# Fitting a minibinder to a VapC45 PIN-like domain

How can a small helical protein grip a surface where water-avoiding side chains sit among charged arginines and glutamates? That is the problem posed by this site on the VapC45 PIN-like domain-containing protein from Actinomycetes.

Target sequence: MPPEFFLDRNLGRRVAEGLRALGWIVHRIGDVFPDDGQDVPDEEWITHGLDRSWVPLSKDGRIKTRDLEIQPVQERGAVLFYLDNQQLRSIEMVERLHARRDAIHRAIVRGGPAAYAVRQDRIERTWP

Starting binder, which is the first lead: NEEEEEERYFNEYIRLLAEAPEYKRLGKAEEYKEKLEAFLKKYPGVPHAREDYERLWRSFLAQ

Predicted starting complex, target first:
């Protein structure tokens, strides 16, 4: 079964559409929560997705530094990915994610608990 | 308008990225590069278009 991803609101609709065009199975918190997912706490959307076996994908890495928000990942032995670069255009976000797709899939199979920064040339486990 | 051009640019960029593996598999590198050059010329007002072109080409070569 291919992995399904759950995208943080800050990644945007265009990133979701681009990944889908590249064959990814993607859910947006804006399609699941009211008001386009505005003001949904990270713990809440992460928990929601993990209970459905969706892999959380965030634009920033603050989640790994906040015990409340990383706890759903830790408790489920799950894997979370993030870009940790606020300067990326939508095209750059899609391309970086897609370029690292094999490494992302391997990390998902390996299992967690883990959080990975998706860099230009590699993924890097940054938590725990 | 500007929003429509941005959406067309994004969609075409993603299409080029999606097509790259097939062009690589068929040995059609020259044809793919011609598509990338046409893409770059089609959008002369788009910031960073040359960087985007170069990144697509590097991605193709790395496959």
């Amino acid at each position: 079964m291919p992995p399904e991803f759950f995208l943080d609101r800050n990644l945007g609709r265009r990133v979701a559409e681009g990944l889908r065009a590249l064959g990814w199975i993607v859910h947006r918190i804006g399609d699941v929560f009211p008001d386009d997912g505005q003001d949904v706490p990270d713990e809440e959307w992460i928990t929601h997705g993990l209970d459905r076996s969706w892999v959380p994908l965030s634009k920033d890495g603050r989640i790994k530094t906040r015990d409340l928000e990383i706890q759903p990942v830790q408790e489920r032995g799950a894997v979370l990915f993030y870009l940790d670069n606020q300067q990326l255009r939508s095209i750059e976000m899609v391309e970086r994610l897609h370029a690292r797709r094999d490494a992302i899939h391997r990390a998902i199979v390996r299992g967690g608990p883990a959080a990975y920064a998706v860099r230009q040339d590699r993924i890097e486990r940054t938590w725990p | 308008n500007e929003e429509e051009e941005e959406e067309r640019y994004f969609n075409e960029y993603i299409r080029l990225l999606a097509e790259a593996p097939e062009y690589k598999r068929l040995g059609k590198a020259e044809e793919y590069k011609e598509k990338l050059e046409a893409f770059l010329k089609k959008y002369p007002g788009v910031p960073h278009a040359r960087e985007d072109y170069e990144r697509l080409w590097r991605s193709f070569l790395a496959q």

All structures and effects on binding described here come from computer prediction, not from laboratory measurement.

## Design 1

Does the F10L, Y13V, L56Y variant hold the target more tightly?

Seemingly not; its predicted grip loosens sharply. In the current lead, binder Phe10 lies against target Arg14, Gly18, Ser90, Ile91 and Val94, while binder Tyr13 touches Ile91 and hydrogen-bonds to Glu95. The variant cannot be placed reliably, perhaps because it loses both rings from the first helix.

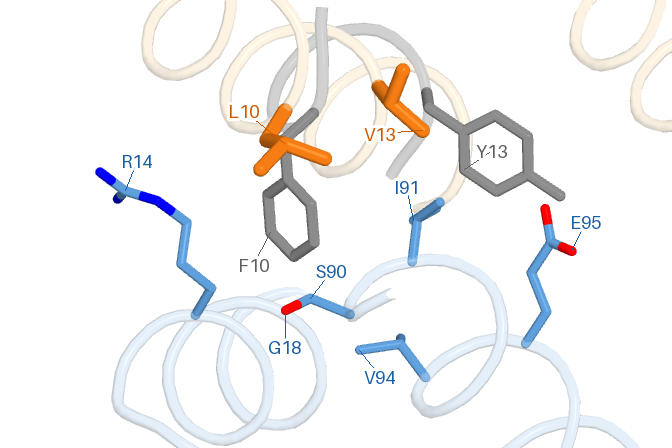
F10L and Y13V near target Arg14, Ile91 and Glu95, with old side chains gray, new ones orange and target residues blue. Each close-up shows one of several predicted models, with close polar atoms joined by dashes; the description keeps to bonds found in a majority of the models.

## Design 2

Can I make E6M, F10D and L17H and expect to keep binding?

No, predicted binding drops steeply, and no dependable complex emerges. Binder Leu17 ordinarily rests on target Leu22 and Glu95. Polar groups there and at position 10 would probably be costly to bury.

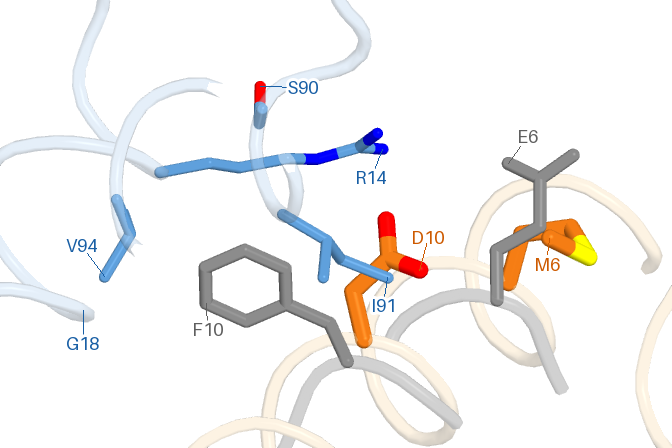
F10D and E6M near target Arg14, Ile91 and Val94.

## Design 3

True or false: with E7S, H48S and D52E, predicted binding falls below the current lead's.

True, and by a wide margin. Binder Glu52 preserves the salt bridge to target Arg89, but Ser48 only grazes that arginine, which the loop's histidine leaned on. Binder Phe10 also loses target Val94. These modest shifts do not fully explain the drop.

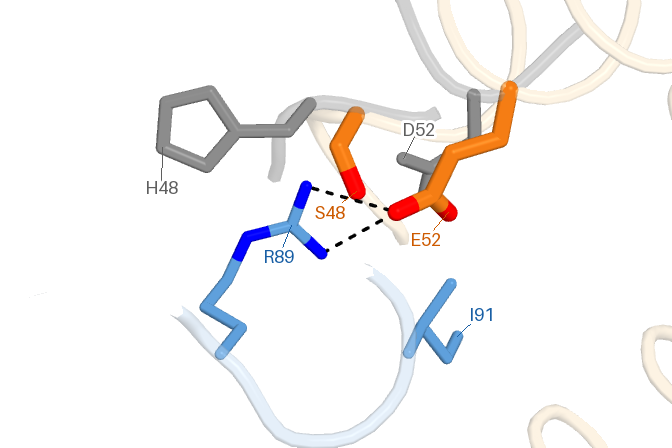
D52E and H48S beside target Arg89 and Ile91.

## Design 4

Where does F10M with A18I belong: stronger binder, weaker binder or no change?

Weaker binder, by prediction. Binder Ile18 settles against target Leu22, but Met10 misses target Gly18 and Val94, which phenylalanine reaches. A flexible chain may fill this patch less well than a broad ring.

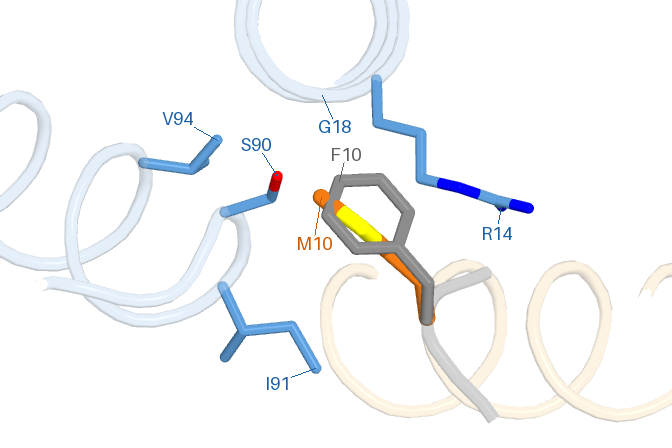
F10M among target Arg14, Gly18, Ile91 and Val94.

## Design 5

Do D52Q and L56N, in the third helix, tighten the binder's hold?

Seemingly not; the modelled grip stays similar. Binder position 52 trades its salt bridge with target Arg89 for contact with Ile91 and a hydrogen bond to Glu95, which may compensate. Position 56 still only brushes the target. Neither change is kept.

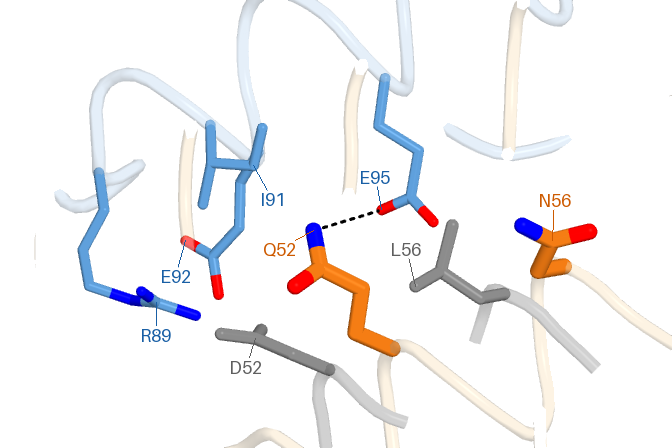
D52Q and L56N near target Arg89, Ile91 and Glu95.

## Design 6

Can I introduce Y13E and I14Y without sacrificing binding?

No, binding is expected to fall heavily, and the binder's placement becomes uncertain. Binder Ile14 fits against target Gly18, Leu22 and Val94, where tyrosine may be too bulky. Binder Glu13 could also repel target Glu95, the former hydrogen-bond partner of Tyr13.

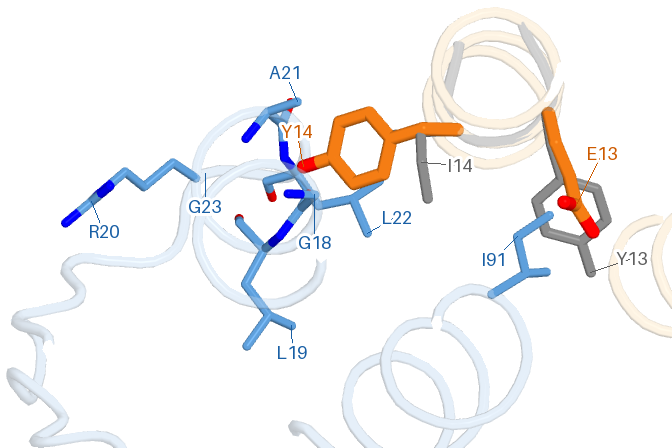
I14Y and Y13E laid onto the current lead's pose, near target Gly18, Leu22 and Ile91.

## Design 7

True or false: Y9V, F10W and Y13K together weaken predicted binding.

False; it stays about level, and the lead is unchanged. Binder Trp10 keeps most of phenylalanine's contacts, suggesting that another large aromatic can serve. Val9 lets go of target Ile91, while Lys13 still touches it but sits near positive Arg89. New salt bridges, from binder Glu7 to target Arg14 and binder Glu51 to target Arg89, may offset those costs.

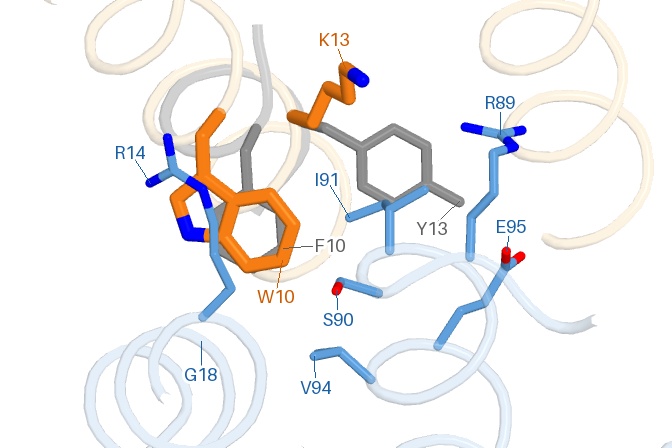
F10W and Y13K near target Arg14, Arg89 and Ile91.

## Design 8

Do E6F, L17T and R55D give a stronger binder, a weaker one or no change?

A much weaker one in the prediction, with no trustworthy bound arrangement. Binder Arg55 forms a salt bridge with target Glu95, so aspartate probably turns attraction into repulsion. Threonine at binder position 17 also offers less nonpolar surface than leucine.

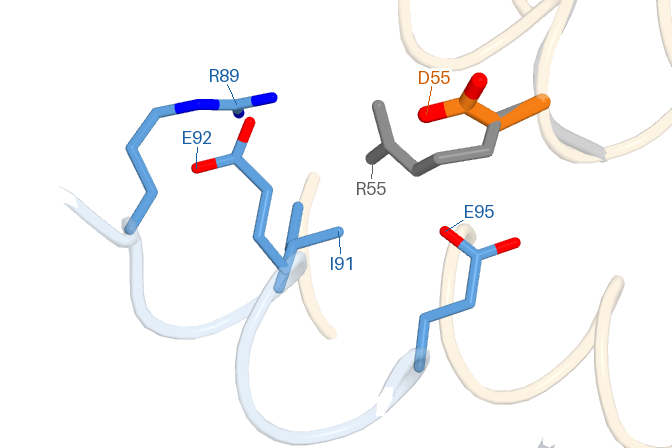
R55D laid onto the current lead's pose, near target Arg89, Glu92 and Glu95.

## Design 9

Does the F10R, L17F variant cling more tightly?

Seemingly not; its computed grip is far looser. Binder Arg10 brings positive charge beside target Arg14 and gives up Gly18, Ser90 and Val94. Binder Phe17 reaches target His98 but leaves Leu22. Repulsion and poorer packing plausibly both contribute.

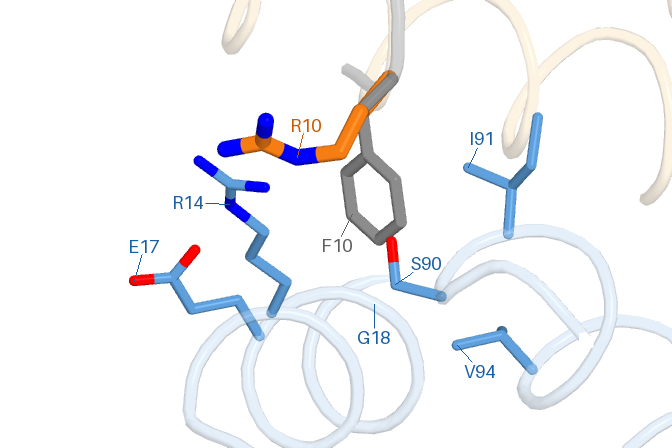
F10R near target Arg14, Gly18 and Ile91.

## Design 10

Can I use E7W and H48E without losing binding?

Yes, binding is predicted to hold steady, though the starting design remains the lead. Binder Trp7 lies on target Arg14 and Glu17, and binder Glu48 touches target Arg89 without forming a salt bridge. The added contact brings no evident net gain.

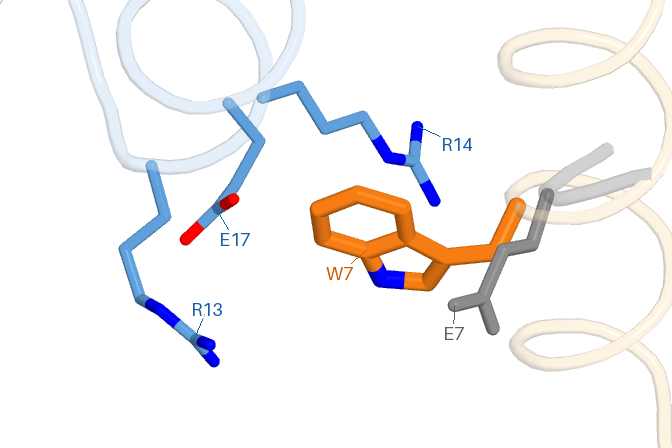
E7W beside target Arg13, Arg14 and Glu17.

## Design 11

True or false: with E7D and A18G, the binder is expected to fall behind the current lead.

False; predicted binding improves, and this becomes the current lead. Binder Glu7 only skims target Arg14, whereas the shorter Asp7 forms a salt bridge with it. Binder position 18 remains marginal to target Leu22. The bridge is the likelier explanation, although neither change is tested alone.

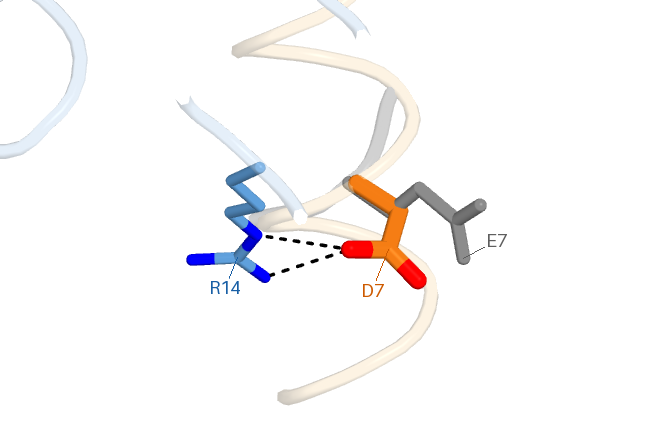
E7D beside target Arg14.

## Design 12

How should F10H, I14M and R55K be sorted: stronger, weaker or unchanged?

Far weaker, as computed. Binder His10 hydrogen-bonds to the backbone of target Arg14, and Lys55 bridges to target Glu92 and Glu95. However, binder positions 10, 14 and 17 lose target Gly18, Leu22 and Glu95, respectively. The new polar links apparently cannot replace the original fit.

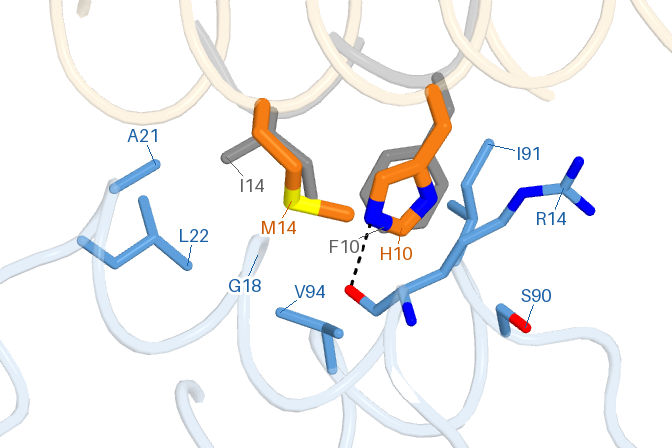
F10H and I14M near target Arg14, Gly18, Leu22 and Val94.

## Design 13

Do D7W, F10V and L17H give a firmer hold?

Seemingly not; the modelled hold weakens greatly, with no convincing docking. The binder gives up the aspartate that pairs with target Arg14, the ring at position 10 and the leucine against target Glu95. Any of these losses could matter.

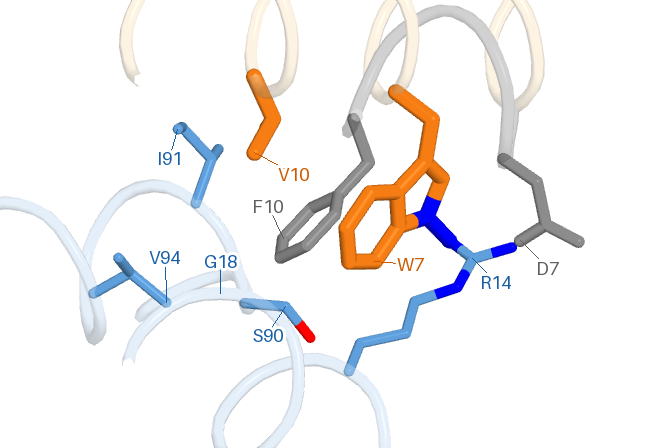
F10V and D7W near target Arg14, Ser90 and Ile91.

## Design 14

Can I adopt Y13M, A49T and R55I without giving up binding?

Yes, predicted binding improves, and all three join the current lead. Binder Met13 stays on target Ile91, and Ile55 lies against target Glu92 and Glu95, while Thr49 makes no lasting contact. A hydrogen bond and a salt bridge to Glu95 disappear, but so does a positive charge near target Arg89. That relief may help, as may new contacts from binder Leu17 to target His98, including a backbone hydrogen bond.

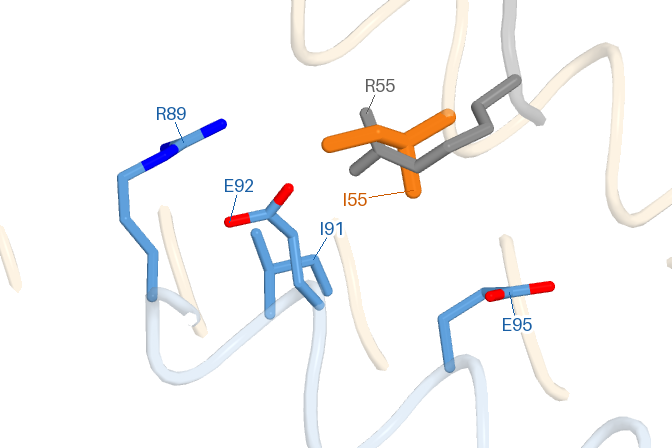
R55I near target Arg89, Glu92 and Glu95.

## Design 15

True or false: M13I, I14K and D52T leave predicted binding below the current lead's.

True, far below, and the complex cannot be modelled with confidence. Binder Lys14 would push a charge against nonpolar target Leu22 and Val94. Thr52 also forfeits the bridge to target Arg89, but design 5 tolerates that loss, making lysine the stronger suspect.

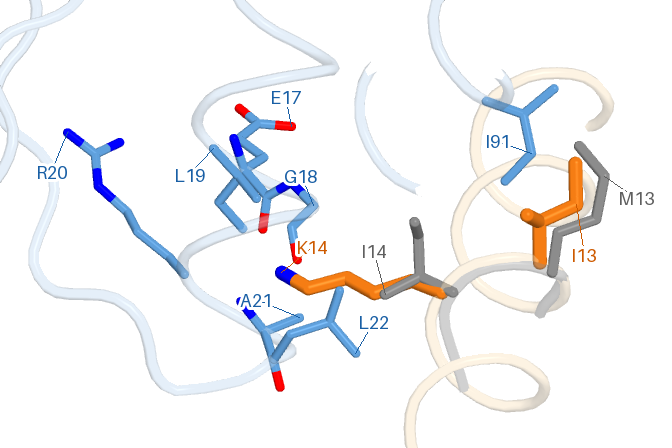
I14K and M13I laid onto the current lead's pose, near target Gly18, Leu22 and Ile91.

## Design 16

Which bin takes Y9S, Y53A and Q63N: stronger binder, weaker binder or no change?

Stronger binder, by prediction, so all three are kept. The binder's last residue moves its hydrogen bond from target Arg101 to Arg100. Positions 9 and 53 have no stable target contact before or after, yet binder Phe10 regains target Gly18, and binder Asp52 and Leu56 now meet target Ile91. Removing two tyrosines may let the helices settle differently, although Leu17 loses its backbone hydrogen bond to target His98.

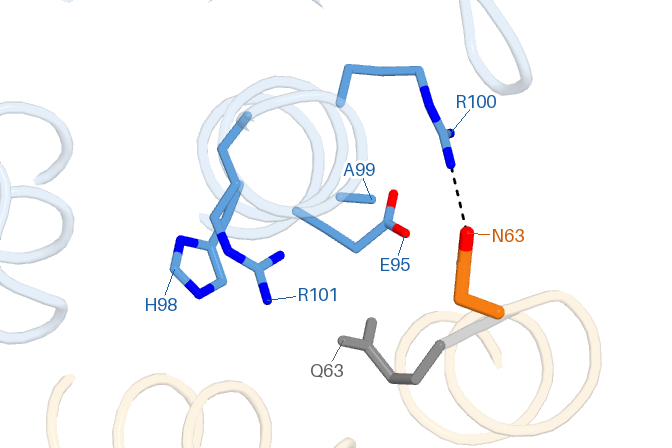
Q63N near target His98, Arg100 and Arg101.

## What the target asks of a binder

Design 16 is the best overall, with far better predicted binding than the start. It carries E7D, Y9S, Y13M, A18G, A49T, Y53A, R55I and Q63N.

Final sequence: NEEEEEDRSFNEMIRLLGEAPEYKRLGKAEEYKEKLEAFLKKYPGVPHTREDAEILWRSFLAN

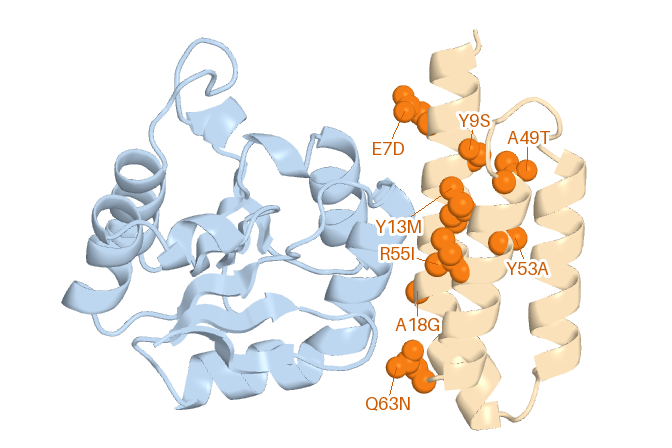
The final complex, with the target pale blue, the binder pale orange and side chains that differ from the start as orange spheres.

The predictions favor a nonpolar face on the binder's first helix. Phe10 covers target Arg14, Gly18, Ser90 and Ile91; Met13 meets Ile91; Ile14 fits against Gly18, Leu22 and Val94; and Leu17 reaches Val94, Glu95 and His98. Position 10 appears to need a large aromatic, since tryptophan is the only replacement seen in a design that holds level. Every design altering Ile14 or Leu17 fares much worse.

Around this core, the predictions favor binder acids facing target arginines: Glu6 and Asp7 at Arg14, and the more replaceable Asp52 at Arg89. The binder's third helix adds nonpolar Ile55 against target Glu92 and Glu95, and Leu56 against Ile91. Binder Ser59 and Asn63 supply hydrogen bonds to target Glu95 and Arg100, respectively.

Because the changes come in groups, each preference is an inference. The predictions argue against small or charged residues at binder position 10, bulk or charge at 14, polar residues at 17, and trading close nonpolar packing for extra salt bridges.